A nanobody against a GrpB family protein

The target was a GrpB family protein from Spirosoma agri. The site lay near its C-terminus, on a mostly helical surface where hydrophobic side chains sat among polar ones.

Target sequence: MLTVFEGVALAIQHIGSTAVEGLSAKPIIDIAINIQTLPIDDDILNQLARCGYKERVNRLGPEQAVYVKGTEEMETHILHIIPVGNPDWHNKIRFRDHLRNHPASRTLYEQIKQELSRQYITDRGSYTKGKEPFIRQVLSINPG

Starting nanobody: EVQLVESGGGLVQAGGSLRLSCVASGIDLSYYITAWYRQPPGNERDWVATIYMQFKAYADSVKGRFTVSRDNAKNTLYLQMNSLEPEDTATYYCWDLIGDIWGQGTLVTVSS

This is the structural model for those sequences.
Amino acid sequence: MLTVFEGVALAIQHIGSTAVEGLSAKPIIDIAINIQTLPIDDDILNQLARCGYKERVNRLGPEQAVYVKGTEEMETHILHIIPVGNPDWHNKIRFRDHLRNHPASRTLYEQIKQELSRQYITDRGSYTKGKEPFIRQVLSINPG
Amino acid sequence: EVQLVESGGGLVQAGGSLRLSCVASGIDLSYYITAWYRQPPGNERDWVATIYMQFKAYADSVKGRFTVSRDNAKNTLYLQMNSLEPEDTATYYCWDLIGDIWGQGTLVTVSS
């Protein structure tokens, strides 16, 4: 499925909640793809489209690109295309690894997500924003 | 400099209750992820409960019996332990995520 990025991707990582064993999550696969620079070559964009991926247009600007497969009601895959120099590449991986290694944080994150989901049933923006303070605190820890 | 000091441990009979305290300095507990862990004799440290702002989470083994809470004015974390069982015997530690700092621990012994 991701052979489209062979020769272009510097690295590919399974991230997000489904990459963390024991964490309840919607069955959506988040993949981070590290590339040298944006925008993505048109040939690659055409291949993504043929695989059913559409760009998620949002306010992230040119700093990274997001592609989604599936319907809005039943998304299955999200590709996060992150160029070299954007710290979000390392931050997504560090967040995943922290949750993998810390049940205290993992179980708390599950509770936060459940409460935000009940509060913002159809408001994806507020749901995502509500998670940010927790994520920032996790990412501010010393790696040692 | 972050410091965490646990207190309130002791000997208690099964079915009894204890309230542990963890006084913090160097961090404001109202905004930081903090937790209780316990280490049973001869065993690894196990997670017990976490508190972050209004959110709380518990290990399955203590749900319904233990309550984590915080007094912001005293910058103190509490663990209310009810319906204690001999399996709850352990040294209990307060933990801060950001600093990866542990207290010295307080021993809880639950007799049958």
């Amino acid at each position: 499925m991701l052979t489209v990025f062979e020769g272009v991707a510097l690295a590919i990582q399974h991230i997000g909640s489904t990459a963390v064993e024991g964490l309840s999550a919607k069955p959506i696969i988040d993949i981070a793809i590290n590339i040298q620079t944006l925008p993505i070559d048109d040939d690659i964009l055409n291949q993504l489209a043929r695989c059913g991926y559409k760009e998620r247009v949002n306010r992230l600007g040119p700093e990274q690109a997001v592609y989604v497969k599936g319907t809005e009601e039943m998304e299955t895959h999200i590709l996060h295309i992150i160029p070299v120099g954007n710290p979000d590449w390392h931050n997504k991986i560090r967040f995943r690894d922290h949750l993998r290694n810390h049940p205290a944080s993992r179980t708390l994150y599950e509770q936060i997500k459940q409460e935000l989901s009940r509060q913002y049933i159809t408001d994806r923006g507020s749901y995502t924003k509500g998670k940010e303070p927790f994520i920032r605190q996790v990412l501010s820890i010393n790696p040692g | 400099e972050v410091q965490l000091v646990e207190s309130g441990g002791g000997l208690v009979q099964a079915g009894g209750s204890l309230r542990l305290s963890c006084v913090a300095s160097g961090i404001d507990l109202s905004y930081y992820i903090t937790a209780w862990y316990r280490q049973p004799p001869g065993n690894e440290r196990d997670w017990v409960a976490t508190i972050y702002m209004q959110f709380k989470a518990y290990a399955d083994s203590v749900k319904g019996r233990f309550t984590v809470s915080r007094d912001n004015a005293k910058n103190t974390l509490y663990l209310q332990m009810n319906s204690l069982e001999p399996e709850d015997t352990a040294t209990y530690y307060c933990w801060d995520l950001i600093g990866d700092i542990w207290g010295q621990g307080t021993l809880v012994t639950v007799s049958s």

All structures and binding effects here came from computation, not experiment. Residues are numbered sequentially along each chain, not by an antibody scheme. Every edit was made in the nanobody, and each mutant was compared with its parent, the best design up to that point.

The first mutant combined K56→H and A57→S in CDR2. K56 had only grazed target L108 and Q111, while A57 rested against target T107 and L108. The mutant was predicted to bind far worse and had no reliable placement on the target. A hydroxyl may have been unwelcome beside the leucine, but the edits were not tested separately.

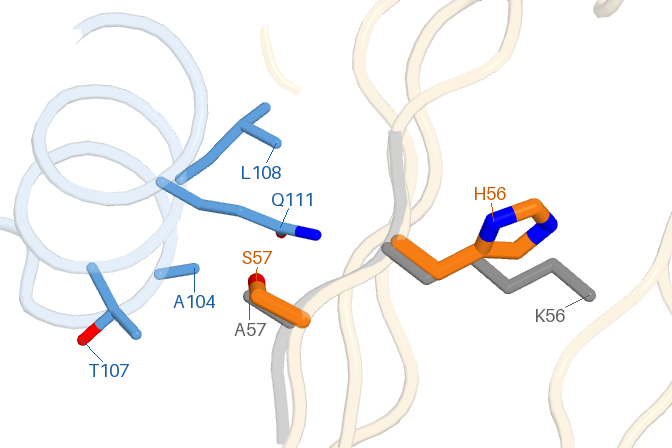
A57→S and K56→H near target A104, T107, L108 and Q111, with old side chains in gray, new ones in orange and target residues in blue. In every panel, a dashed line is a polar contact in that particular model; the discussion ignores those that don't recur across predictions.

Y31→S in CDR1 came with T50→K in CDR2. Y31 had made a backbone hydrogen bond to target Q137, and T50 had leaned on target L108. Predicted affinity was far lower, with no dependable model of the complex. Burying a lysine's charge against the leucine was a plausible cause.

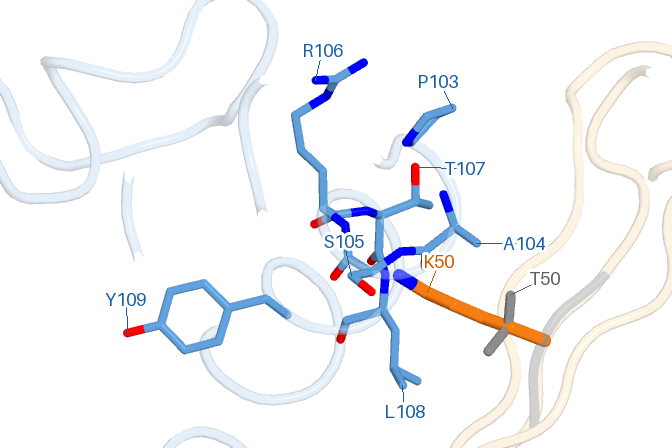
T50→K laid onto the parent's pose, near target P103 through Y109.

Next were Y32→T, at a CDR1 residue that only brushed target Q137, and T50→S, at the contact with target L108. This mutant came out ahead in the prediction and became the parent. S50 kept the L108 contact, reached target A104 and hydrogen-bonded to its backbone, while T32 stayed peripheral. The new bond may have helped, though either edit could have contributed.

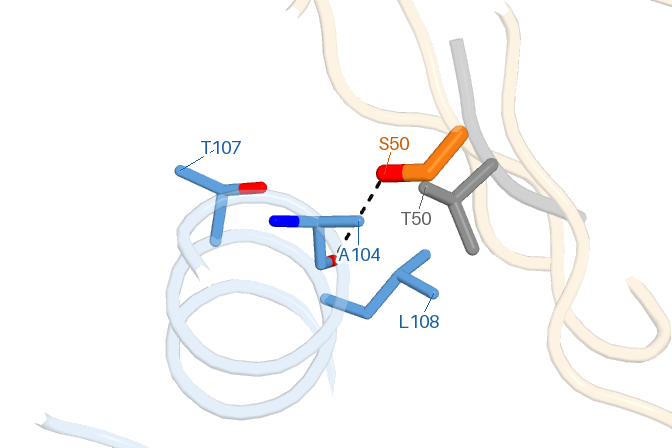
T50→S beside target A104, T107 and L108.

S50→K replaced that hydrogen-bonding serine, and L97→I altered a CDR3 residue lying against target V138 and I141. The result was expected to be a far weaker binder, and its position on the target was uncertain. Lysine at 50 had now appeared in two heavy losses, suggesting a poor fit, although it was never tried alone.

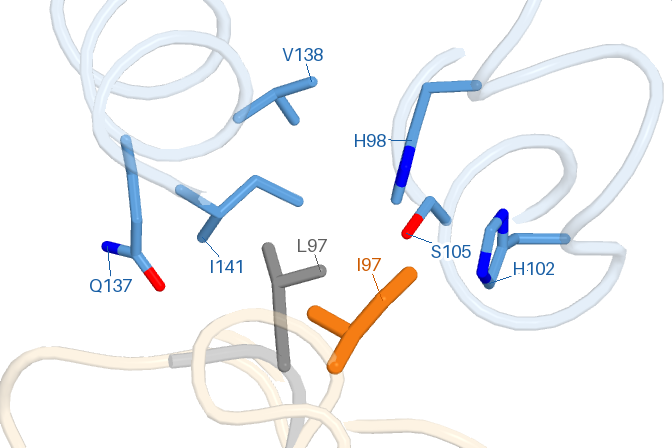
L97→I laid onto the parent's pose, with target residues including Q137, V138 and I141.

Y52→V removed a CDR2 ring that touched target L108, I112 and F134, while L97→M changed the contact with target V138 and I141. The pair fell far behind in the prediction, with no convincing bound arrangement. Valine was perhaps too short to cover the hydrophobic patch that the ring had spanned.

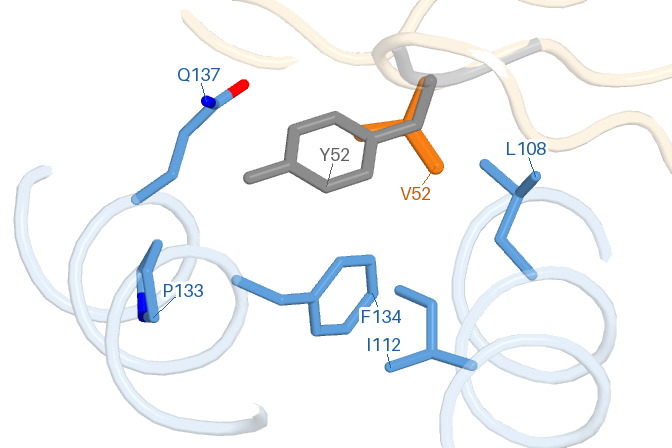
Y52→V laid onto the parent's pose, near target L108, I112, P133, F134 and Q137.

T32→S trimmed the residue at the edge of target Q137, and S50→G removed the hydroxyl beside target A104. Predicted affinity was about the same, and the parent was kept. S32 remained marginal, and G50 lost the hydrogen bond and only skimmed target L108. That bond therefore seemed dispensable.

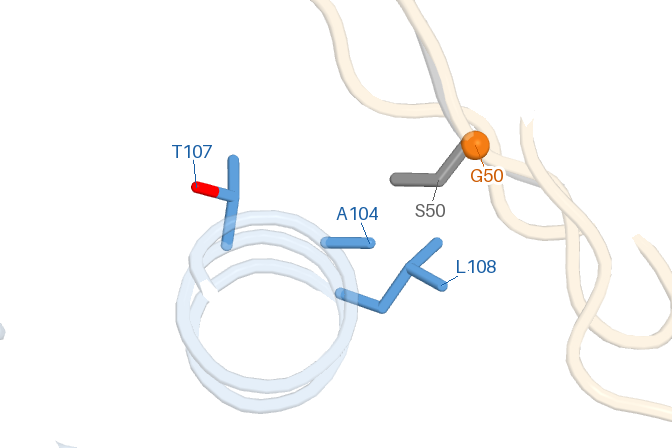
S50→G beside target A104, T107 and L108.

Y31→R was made alone, at a residue linked to target Q137 by a backbone hydrogen bond. The mutant came out level in the prediction and was not carried forward. R31 made the same bond, which suggested that the main chain mattered more here than the side chain.

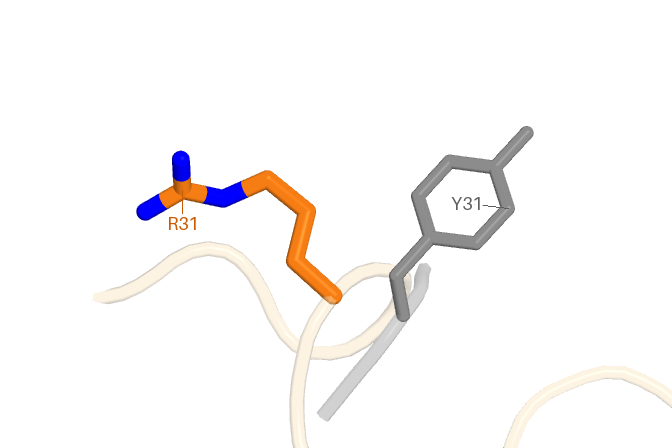
Y31→R, with no target residue close enough to be drawn.

S50→I and Y52→I put isoleucines where the serine had met target A104 and L108 and the tyrosine had covered target L108, I112 and F134. This mutant was predicted to bind far more weakly and could not be placed with confidence. As with valine at 52, a branched aliphatic side chain may have been a poor substitute for a broad ring, though I50 could also have been responsible.

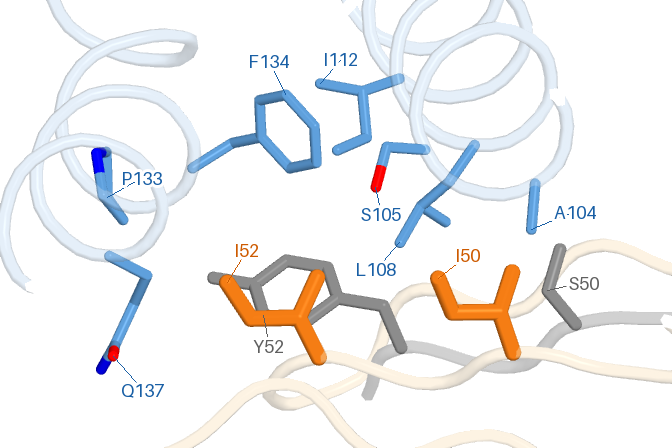
Y52→I and S50→I among target residues including A104, L108, I112 and F134.

S50→T restored the original residue facing target A104 and L108, and K56→R changed a lysine that scarcely reached target L108 and Q111. Predicted affinity was far lower, and no trustworthy complex emerged. The parent's contacts did not explain so large a loss from two conservative edits.

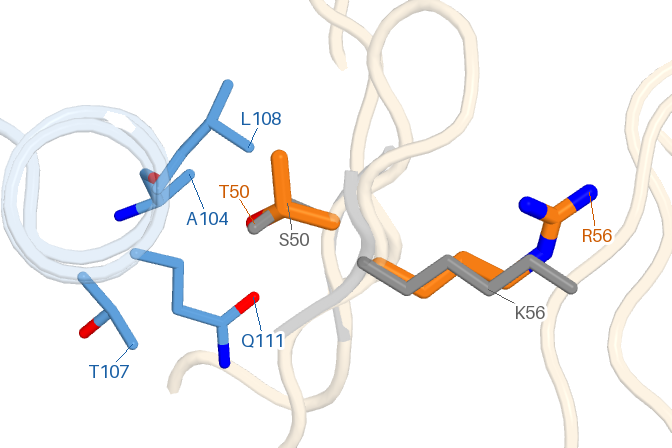
S50→T and K56→R near target A104, T107, L108 and Q111.

I33→E and I51→K each introduced a charge. I33, in CDR1, had nestled against target L108, F134 and Q137, with a backbone hydrogen bond to the last; I51 had hardly touched L108. The mutant came out far behind in the prediction, without a settled binding position. A carboxylate among hydrophobic residues would lose water without gaining a partner, and K51 might also have disturbed the nanobody's own packing.

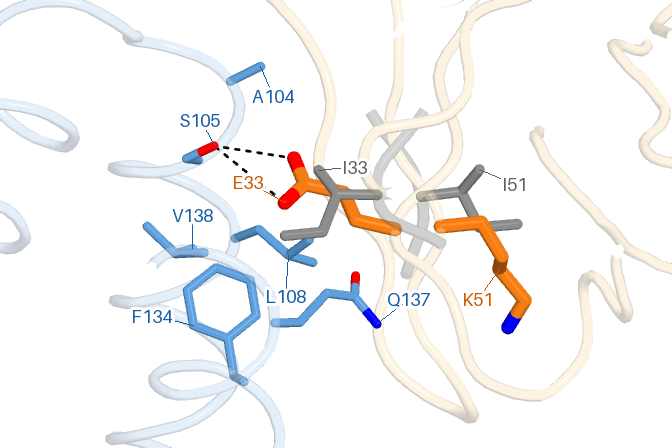
I33→E and I51→K with target residues including L108, F134, Q137 and V138.

S50→T, opposite target A104 and L108, was then paired with F55→Y, at a CDR2 ring lying along target Q111, I112 and E115. The combination was predicted to bind far worse. No reliable structure was available to show which edit was at fault.

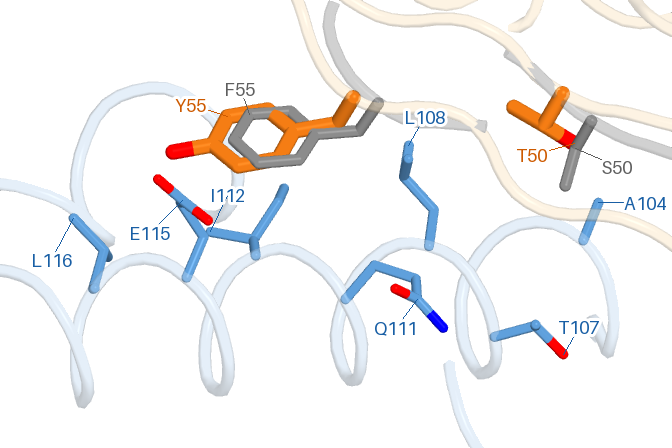
F55→Y and S50→T with target residues including A104, L108, Q111, I112 and E115.

The same F55→Y edit was combined with I33→L, at the contact with target L108, F134 and Q137. Predicted binding was essentially unchanged, so the parent stayed. L33 kept L108, F134 and the backbone bond, and traded its packing against Q137 for target S105. Y55 still lay on target I112 and E115. Both replacements seemed tolerable, which cast suspicion on T50 in the previous mutant.

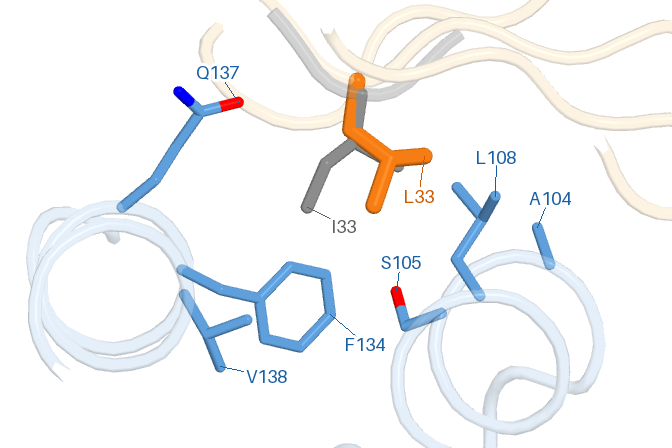
I33→L near target residues including S105, L108, F134 and Q137.

Another mutant joined S50→T, beside target A104 and L108, to I98→V, which shortened a CDR3 side chain resting on target Q137. It was expected to be a far weaker binder and had no well-defined pose. Every return to T50 had fared badly, perhaps because a side chain branched close to the backbone fitted poorly against the helix. However, each came with another edit, and the starting design had formed a modelled complex with T50.

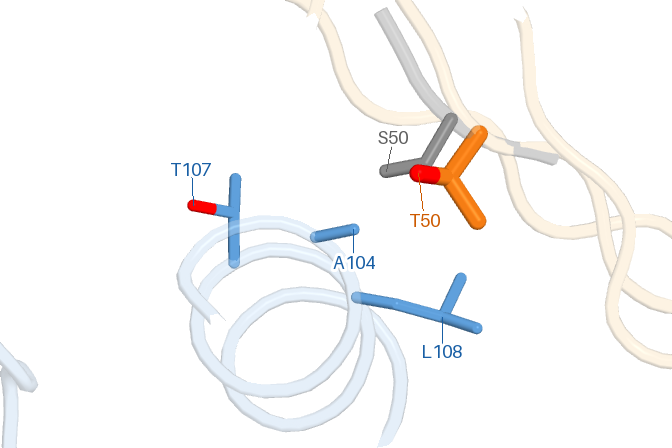
S50→T beside target A104, T107 and L108.

S50→Y placed a large ring where serine had bonded to target A104 and touched L108, and L97→T put a small polar residue where leucine had met target V138 and I141. This mutant was predicted to bind more tightly and became the parent. Y50 lay against A104 and L108 without the hydrogen bond, while T97 kept I141 and hydrogen-bonded to target Q137.

Other nanobody contacts shifted too. K56 gained a backbone hydrogen bond to target Q111, A57 reached target A104 and W95 met target I141, while framework W47 left target T107 and Y52 left target L108. The gain may have come from this resettling of the interface, and neither edit could be credited alone.

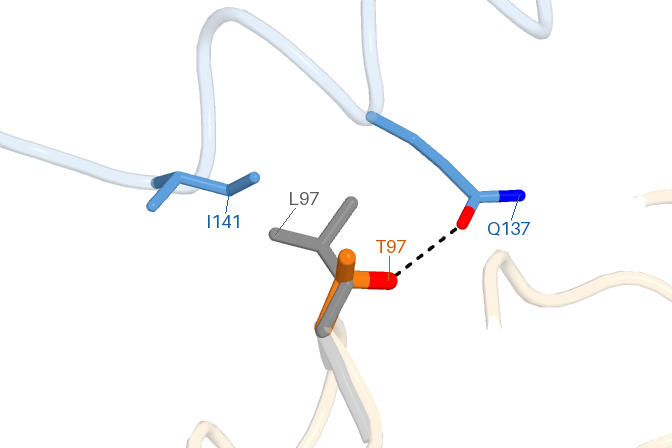
L97→T near target Q137 and I141, with the old nanobody laid onto the new pose.

T32→H was a single edit at the residue that only brushed target Q137. Predicted affinity was higher, and the edit was carried forward. H32 touched Q137 just as lightly, so the contacts did not explain the gain. An effect on the shape of CDR1 was one possibility.

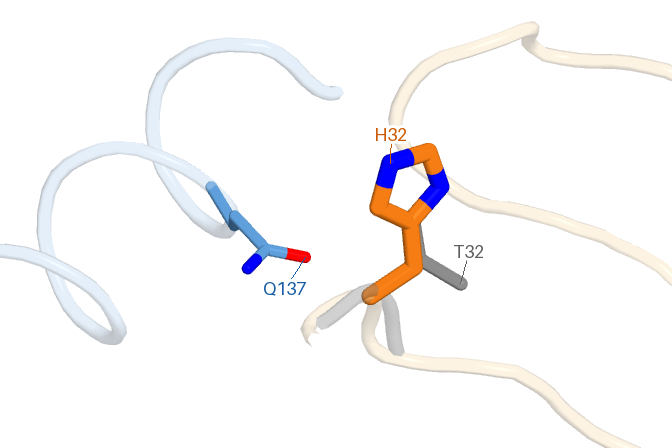
T32→H beside target Q137.

F55→L removed the ring along target Q111, I112 and E115, and I98→F added one at a contact with target Q137. The mutant was predicted to bind far worse, leaving its placement unresolved. Leucine may have covered too little of the helix, or phenylalanine may have crowded Q137.

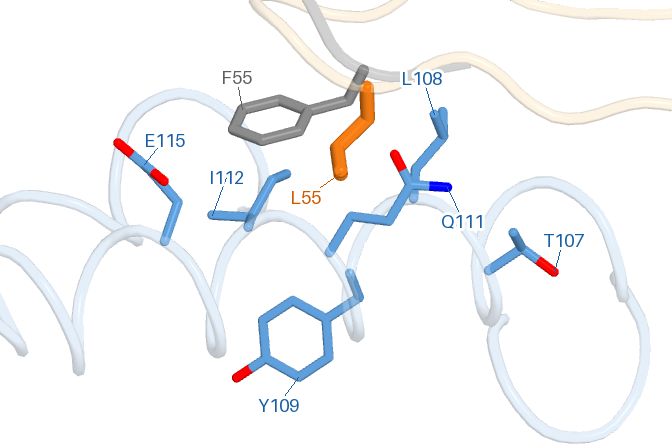
F55→L laid onto the parent's pose, with target residues including Q111, I112 and E115.

I33→R came with Y52→F. In this parent, I33 touched target F134 and Q137 and retained its backbone bond, and Y52 sat on target I112 and F134. The pair came out far behind in the prediction and gave no credible complex. A charge at 33 was again the likely problem, although loss of the tyrosine hydroxyl could not be excluded.

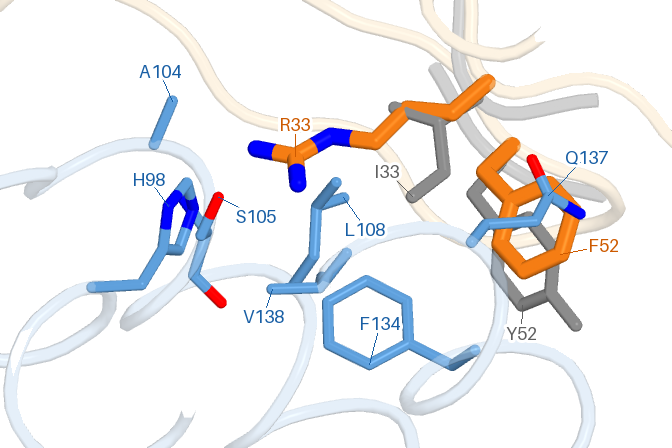
Y52→F and I33→R laid onto the parent's pose, with target residues including L108, F134 and Q137.

F55→Y, at the contact with target Q111, I112 and E115, was combined with W95→F, which shrank the CDR3 ring against target I141. Predicted affinity was far lower, with no secure placement. Since Y55 had been tolerated alongside L33, the smaller ring at 95 was a reasonable suspect, but that tolerance had been seen with a different parent.

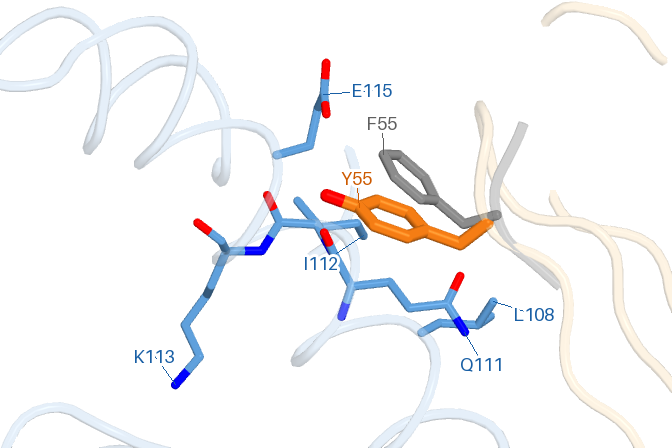
F55→Y laid onto the parent's pose, near target L108, Q111, I112, K113 and E115.

The best design overall was the T32→H mutant, which differed from the start by Y32→H, T50→Y and L97→T. It was predicted to bind far better than the starting nanobody, although confidence in its modelled interface was only moderate.

Final nanobody: EVQLVESGGGLVQAGGSLRLSCVASGIDLSYHITAWYRQPPGNERDWVAYIYMQFKAYADSVKGRFTVSRDNAKNTLYLQMNSLEPEDTATYYCWDTIGDIWGQGTLVTVSS

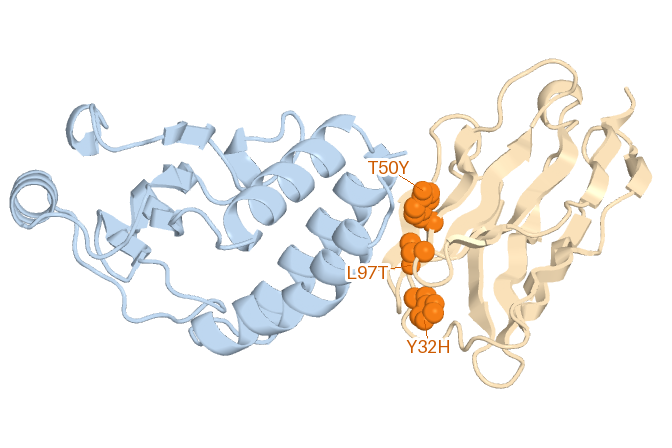
The whole final complex, with the target in pale blue, the nanobody in pale orange and the side chains that differ from the start as orange spheres.

For this target, the predictions favored a binder that covered the hydrophobic helical surface with uncharged, often aromatic side chains. The nanobody did this with Y50 on target A104 and L108, Y52 on target I112 and F134, F55 along target Q111, I112 and E115, and W95 on target I141. An aliphatic isoleucine or leucine suited position 33 beside target F134, and the small A57 fitted against target A104, T107 and L108. Hydrogen bonds surrounded this patch: nanobody T97 to target Q137, nanobody D100 to target N142, and backbone bonds linking positions 31 and 33 to Q137 and position 56 to Q111. Histidine was favored over threonine at 32, and position 31 accepted arginine as readily as tyrosine.

The predictions disfavored mutants with a charge at 33, with lysine, threonine or isoleucine at 50, or with smaller side chains at 52, 55 or 95. All of those losses came from paired edits, so they were cautions about each position more than firm rules.